A binding site made mostly of loops poses an awkward chemical problem, because exposed backbone groups, charged side chains and nonpolar surfaces lie side by side, and a partner must compensate for the water it displaces from any polar group it covers. The site considered here, on a DUF2911 domain-containing protein from Bacteroidota, is of this kind, and its partner is a helical minibinder of 70 residues. Every structure and every judgement of binding below is computed, and none has been measured.

The target sequence, which may represent one domain of the protein, is: MKKLLVLFLAMFATAAFAQERKAPQSPTITSESANITVKYGQPSKRGRVIFGGLEQYGKVWRTGANAATEITFKKDVNFGGKPVKAGTYTLFSIPEEKEWTVILNSELKQFGAFGYEKIKDKNVAEVKVPVKKLSTPEEKLIIKSNDDKELIISWDDVLVSVPLKW

The starting binder is: SEEIYKALNEFMIELFKDKVITKEEAMKRFREKMKELGVKPDGKGKLSKKEYQELEKVARESYVDFQEKN

Predicted complex (target, then binder):
């Protein structure tokens, strides 16, 4: 209880600088391949500084907007060197300037990442992947499989990739 | 408590699902959810008055964060 309440307060410390806004609601996107389904809220950049701004470095992120991103694997998969059973997982990320940690967690139906410290012990994978810079910034967050060989997460001028083996 | 944390998560999911766009409606739904759990603003329920006020502040700020990060 107290630790989760502290995490709520920490998350809201950043938000305390913002005026109330009527932002457009990010659409829910389903990205589907032969063995992978990803369901996520797809925010737009809208002239904001994303990584290091809206999404602070070193802070757990829902990898999207609204409900935390969920990824379903139809078969057992090696996720960036970590064996992962077929099933559905919440996909969190911790962005850093040169490297992200991409996380699979077995607790589903999370809104945002405010409860992450409560459910961290349910992580099934934590994979560090290098940041690649894009020459043309992406206005919208994209999460997709590349022929089920890798999971790609890209937004603004950042792309990260998690290798997959089946 | 575990029950209250799950209710906060449900509260936020319901706000998103129902496309709630005002803080006033969001806080109305928070109060309804707390009432369902026997959590009363006067402190005569499951939480003290101070604990309720802290939870209410968290709910309000969670709504603001939800809107900002869209």
């Amino acid at each position: 209880m107290k630790k989760l309440l502290v995490l709520f307060l920490a998350m809201f410390a950043t938000a305390a600088f913002a005026q109330e806004r009527k932002a457009p609601q990010s659409p829910t996107i389903t990205s589907e391949s032969a063995n992978i389904t990803v369901k996520y809220g797809q925010p737009s950049k809208r002239g904001r500084v994303i990584f290091g701004g809206l999404e602070q470095y070193g802070k757990v992120w829902r990898t999207g907007a609204n409900a935390a991103t969920e990824i379903t694997f139809k078969k057992d998969v090696n996720f960036g060197g970590k064996p992962v059973k077929a099933g559905t997982y919440t996909l969190f990320s911790i962005p850093e300037e040169k490297e992200w940690t991409v996380i699979l967690n077995s607790e589903l139906k999370q809104f945002g990442a405010f409860g992450y410290e409560k459910i961290k012990d349910k992580n099934v994978a934590e994979v560090k992947v290098p940041v690649k810079k894009l020459s043309t910034p992406e206005e919208k967050l994209i999460i997709k499989s590349n022929d089920d060989k890798e999971l790609i997460i890209s937004w603004d001028d950042v792309l990260v990739s998690v290798p997959l083996k089946w | 408590s575990e029950e209250i944390y799950k209710a906060l998560n449900e509260f936020m999911i319901e706000l998103f699902k129902d496309k709630v766009i005002t803080k006033e409606e969001a806080m109305k739904r928070f109060r309804e959810k707390m009432k369902e759990l026997g959590v009363k603003p006067d402190g005569k329920g499951k939480l003290s008055k101070k604990e309720y006020q802290e939870l209410e502040k968290v709910a309000r700020e969670s709504y603001v964060d939800f809107q900002e990060k869209n």

Each mutant is compared with the parent sequence, meaning the best design up to that point, which is initially the starting binder.

The first replacement, D65M, removes an aspartate in the binder's third helix that forms a salt bridge with target Arg62. It is predicted to impair binding. The mutant cannot be placed reliably on the target, so no new contacts can be assigned. Methionine is uncharged, and loss of the ion pair is the likely cause.

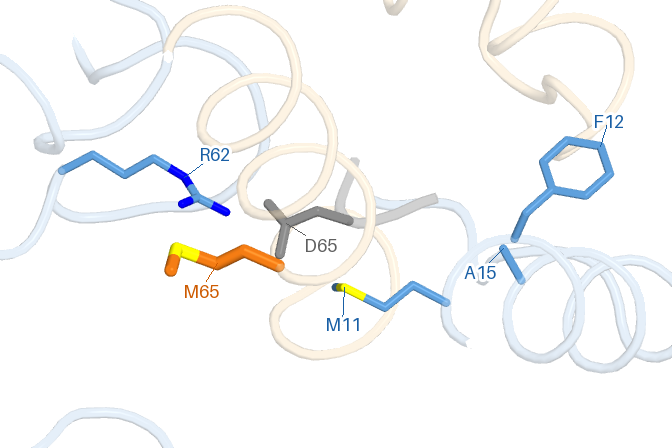
D65M beside target Arg62, Met11 and Phe12, with the old side chain in gray, the new one in orange and target residues in blue. These views use one predicted model apiece and draw its polar contacts as dashes; some don't hold up in repeat predictions, and the text doesn't count them.

N70Q lengthens the binder's terminal residue by one methylene group. Asn70 rests against target Pro24, hydrogen bonds to Ser26 and Asn66, and uses its backbone to bond to Arg46 and Arg48. Predicted binding is essentially unchanged, and the parent sequence is retained. Gln70 lies against target Gln25, hydrogen bonds to it, and makes a backbone bond to Ser26, suggesting that one polar arrangement can stand in for another.

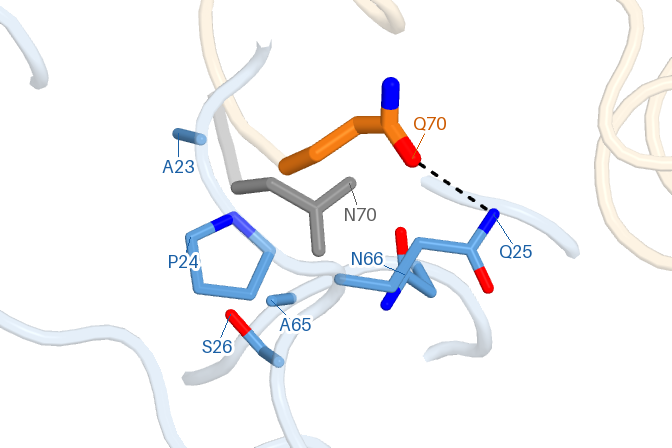
N70Q with target Pro24, Gln25, Ser26 and Asn66.

N70S puts a shorter side chain into the same polar network. The modelled interface is about as good as before, and the replacement is not adopted. Ser70 makes only a backbone hydrogen bond to target Ser26, and the binder shifts. Its Ile13 and Ser62 reach target Ala67 and Phe111 respectively, while its Asn9 loses a bond to the backbone of target Lys109 and its Phe16 leaves target Gln25 and Asn66. These gains and losses may roughly cancel.

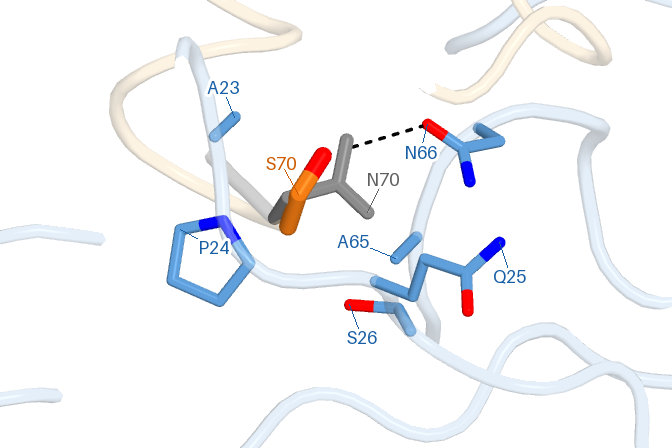
N70S with target Pro24, Gln25, Ser26 and Asn66.

D65L exchanges the binder's partner for target Arg62 for a branched hydrocarbon. The modelled interface deteriorates, and no dependable binding geometry emerges. Leucine generally suits helices well, so the missing carboxylate is a more plausible explanation than a disrupted helix.

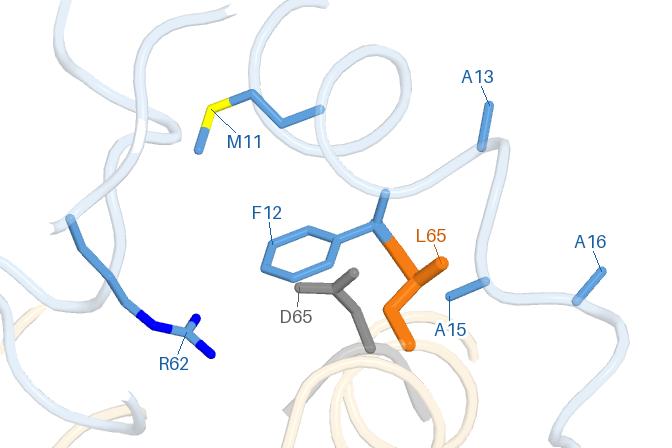
D65L near target Arg62, Met11, Phe12 and Ala15.

E54A trims a glutamate in the binder's third helix that has no consistent contact with the target. The effect on predicted binding is neutral, so the parent sequence stands. Ala54 likewise finds no steady partner, although the binder shifts, trading the same contacts elsewhere as in N70S and bringing its Asp65 against target Phe114. The glutamate appears dispensable.

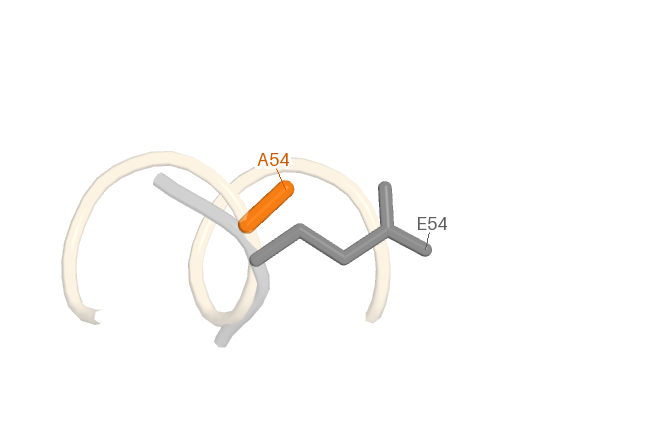
E54A, with the old binder laid onto the new pose and no target residue close enough to be drawn.

K69D reverses the charge of a binder loop residue that lies against target Leu54. Predicted binding stays at about the same level, and the replacement is set aside. The binder adopts a different pose, in which Asp69 only grazes target Pro24 and Arg46. A similar outcome can therefore conceal a different geometry.

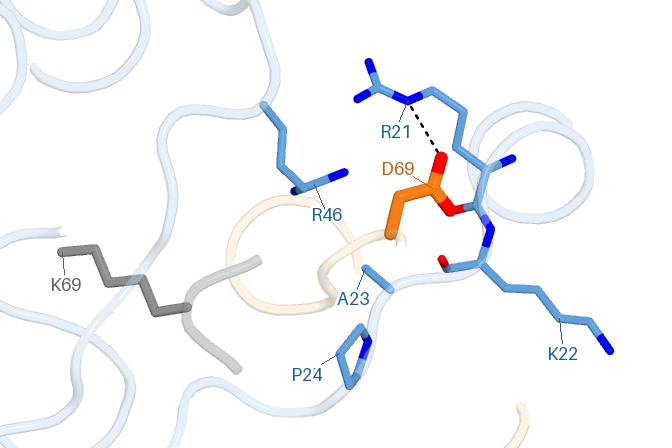
K69D, with the old binder laid onto the new pose, near target Lys22, Pro24 and Arg46.

E68W introduces a large aromatic ring at the end of the third helix, where binder Glu68 hydrogen bonds through its backbone to target Arg48. The modelled interface neither improves nor deteriorates appreciably, leaving the parent sequence in place. Trp68 keeps the backbone bond and leans on target Leu54, and binder Ile13 reaches target Ala67. The added packing may be offset by lost contacts, those of binder Asn9 with target Lys109 and of binder Phe16 with target Gln25 and Asn66.

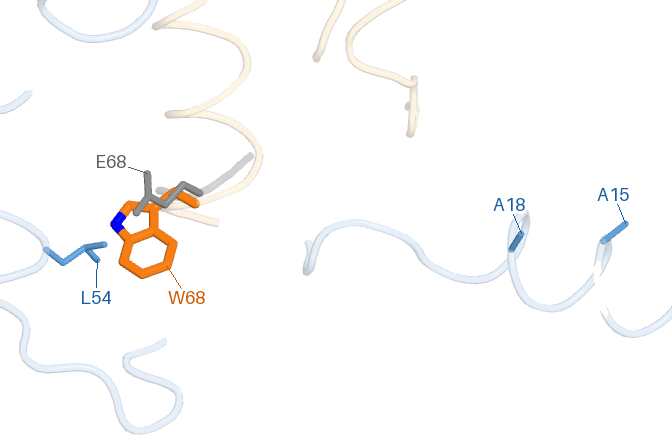
E68W with target Leu54, Ala15 and Ala18.

In the binder's first helix, Y5L replaces a tyrosine that rests on target Lys118. Binding is predicted to remain much the same, and tyrosine is kept. Leu5 makes only glancing contact with the lysine, and binder Asn9 loses its bond to the backbone of target Lys109. Close aromatic packing at this position thus seems not to be essential.

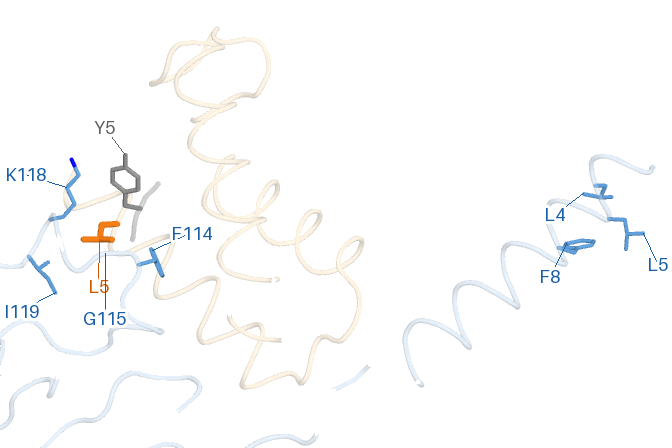
Y5L with target Phe114, Lys118 and Ile119.

N70T returns to the terminal asparagine, whose side chain bonds to target Ser26 and Asn66. This replacement is predicted to impair binding, and the position of the mutant on the target is uncertain. Since serine and glutamine are both tolerated, loss of the original bonds is an insufficient explanation. Threonine's branch next to the backbone may fit poorly here, though no contacts are available to confirm this.

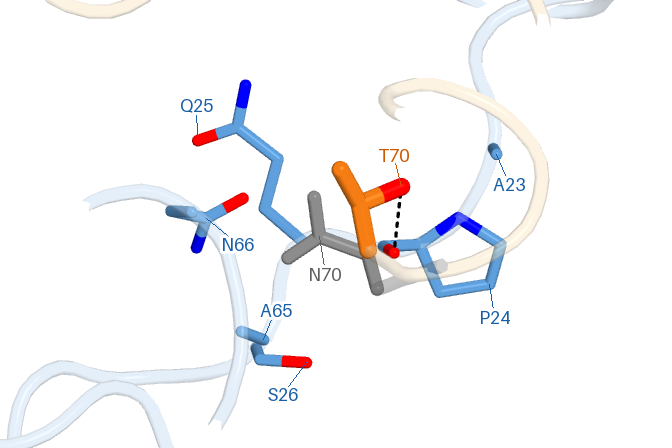
N70T with target Pro24, Gln25, Ser26 and Asn66.

Y5K places a lysine where the binder's tyrosine meets target Lys118. The modelled interface deteriorates, with no well-defined pose. Leucine has shown that the ring can be spared, so the likelier cause is the new positive charge, which would sit near target Lys118 and its neighbouring lysines.

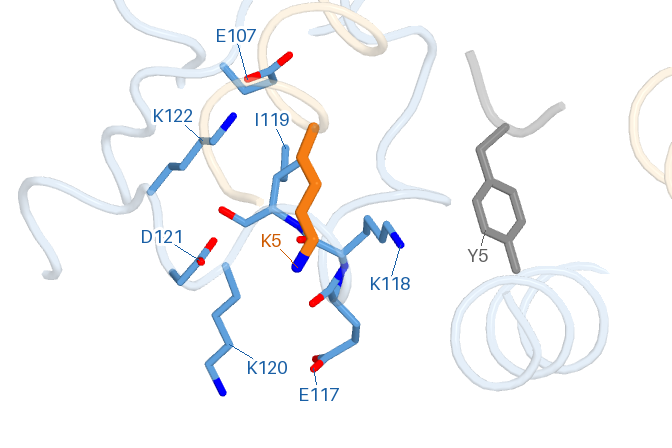
Y5K laid onto the earlier design's pose, near target Lys118, Lys120 and Lys122.

F66E substitutes a carboxylate for a ring in the binder's third helix that contacts target Phe111. Predicted binding holds steady, and the replacement is not carried forward. Glu66 still touches Phe111, forms a salt bridge with target Arg62, and lies against target Asn66 while bonding to its backbone. These interactions perhaps compensate for the missing ring and for the same losses at binder Asn9 and Phe16 that accompany E68W.

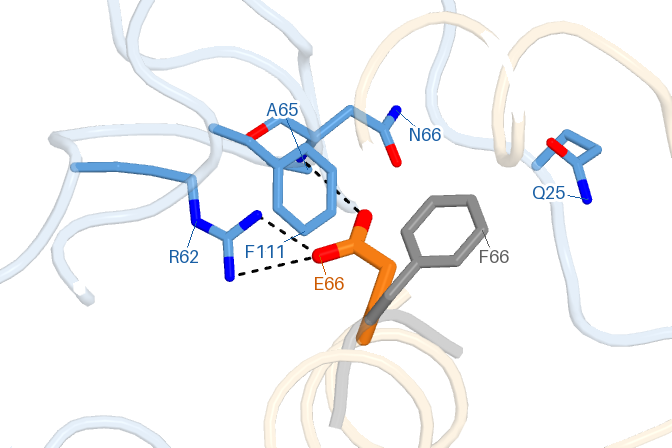
F66E with target Arg62, Asn66 and Phe111.

D65F puts an aromatic ring in place of the aspartate paired with target Arg62. It is predicted to impair binding, and the complex has no trustworthy arrangement. Methionine, leucine and phenylalanine differ in shape yet share this result, which suggests that nonpolar bulk cannot substitute for the charge.

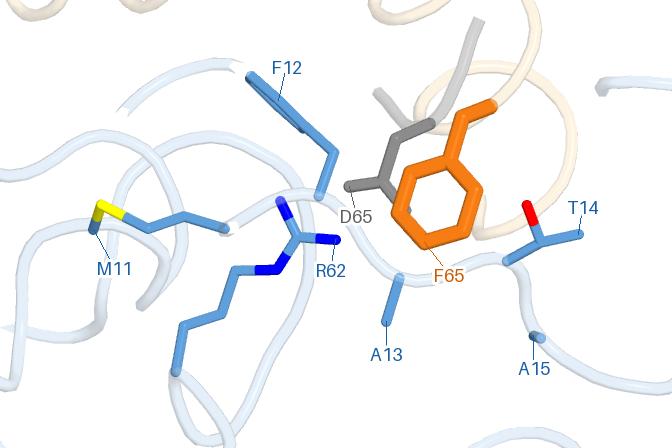
D65F near target Arg62, Met11, Phe12 and Ala15.

E68F replaces the glutamate whose backbone bonds to target Arg48. The modelled interface improves, and this mutant becomes the parent sequence. Phe68 preserves that bond and contacts target Leu54. The binder shifts, bringing its Glu10 against target Lys109 and its Ile13 against target Ala67 and Gln110, while its Asn9 and Phe16 give up the same contacts as in E68W. Tryptophan also reaches Leu54, so that contact alone cannot explain the gain. The smaller ring may instead permit a pose in which the first helix packs more fully.

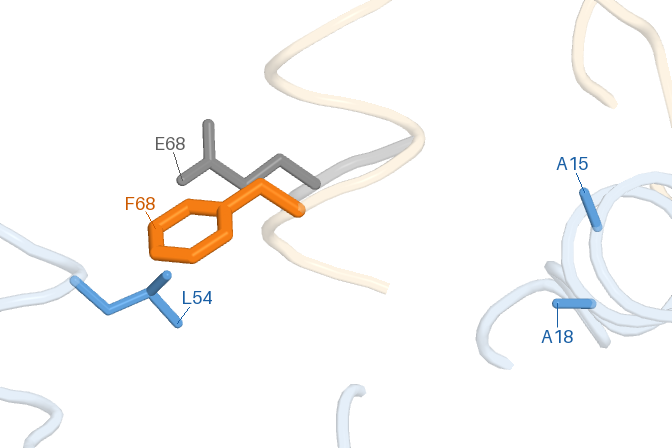
E68F with target Leu54, Ala15 and Ala18.

On this background, K19P alters a lysine in the loop after the binder's first helix that only brushes target Gln25. The replacement is predicted to improve binding and joins E68F in the parent sequence. Pro19 nestles against target Lys22 and Gln25 and forms a hydrogen bond between its backbone and that of target Ala23. Binder Phe66 and Asn70 also gain packing against target Ala23 and Pro24 respectively. Proline restricts backbone rotation and may hold the loop with its carbonyl ready to accept the new bond.

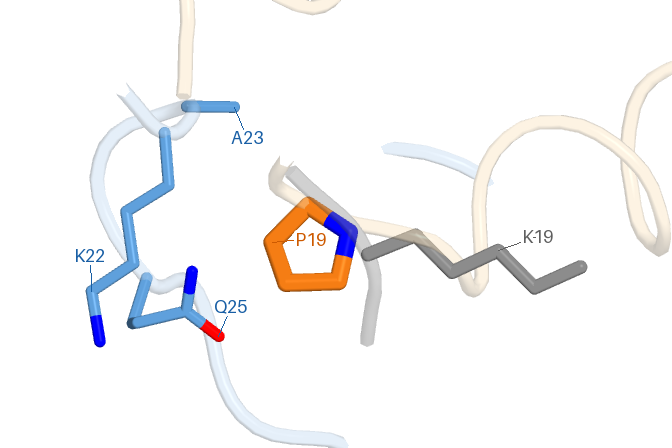
K19P with target Lys22, Ala23 and Gln25.

L8H changes a leucine in the binder's first helix that has no persistent target contact. The modelled interface improves, and the replacement is added to the parent sequence. His8 has no persistent partner either, so the contacts do not explain the result. An indirect effect on how the helices sit together is possible.

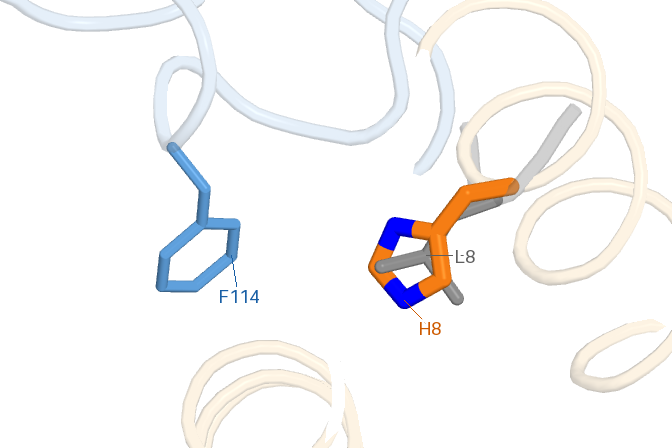
L8H with target Phe114.

E10Y exchanges the binder glutamate lying against target Lys109 for a tyrosine. It is predicted to impair binding severely and is discarded. No reliable pose remains to inspect. Although Glu10 forms no salt bridge in the parent model, its charge may complement the lysine, or the bulkier ring may obstruct the approach of the first helix.

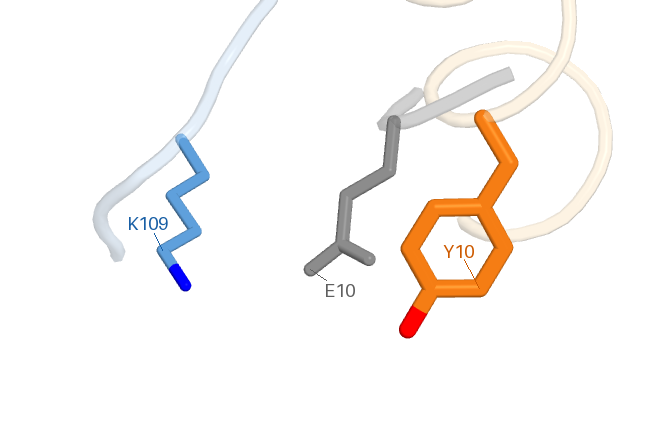
E10Y with target Lys109.

K6R conserves the positive charge of a first-helix residue in marginal contact with target Glu107. Predicted binding is effectively unaltered, and the parent sequence is retained. Arg6 lies against Glu107 and forms a salt bridge with it, but also comes close to target Lys122. Repulsion from that like charge may cancel the benefit of the ion pair.

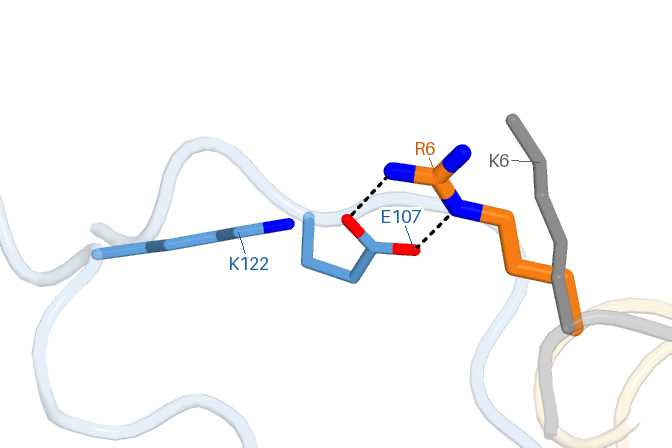
K6R with target Glu107 and Lys122.

The best design of the series is therefore L8H/K19P/E68F, which is predicted to bind far better than the starting binder and has a confidently modelled interface. Its sequence is: SEEIYKAHNEFMIELFKDPVITKEEAMKRFREKMKELGVKPDGKGKLSKKEYQELEKVARESYVDFQFKN

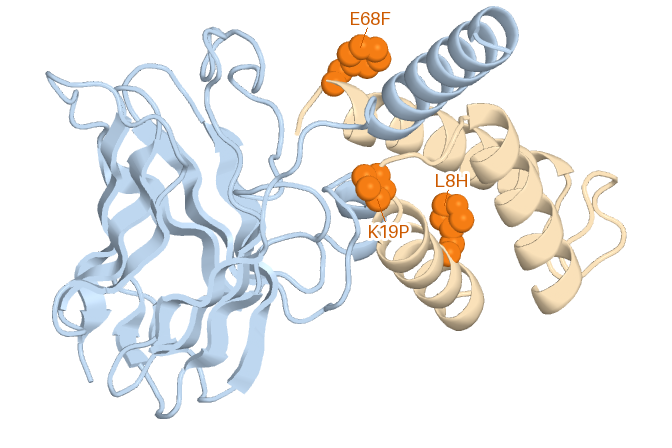
The whole final complex, with the target in pale blue, the binder in pale orange and the side chains that differ from the start as orange spheres.

Taken together, the predictions favor a binder that covers the target's aromatic residues while matching the polar groups around them. In the final model, binder Met12, Ile13, Phe16 and Ser62 surround target Phe111, whose backbone bonds to binder Asn9, and binder Val58, Glu61 and Asp65 meet target Phe114. Of these binder positions only 65 is varied, and it favors aspartate, paired with target Arg62, over every nonpolar alternative tried. Glutamate is preferred to tyrosine at position 10, beside target Lys109. Further salt bridges join binder Glu2 to target Lys122 and binder Lys69 to target Glu55, although their individual value is not established.

The predictions also favor proline at binder position 19, against target Lys22 and Ala23, histidine at 8 for reasons that remain unclear, and phenylalanine at 68. That ring may act through the overall pose, since in the final model Phe68 retains only its backbone bond to target Arg48, and it is binder Lys69 that contacts target Leu54. Position 70 accepts the polar side chains of asparagine, glutamine and serine, while position 66 accepts either phenylalanine or glutamate. The replacements to avoid, on this computed evidence, are nonpolar residues at 65, tyrosine at 10, threonine at 70 and a lysine at 5 facing the target's own lysines.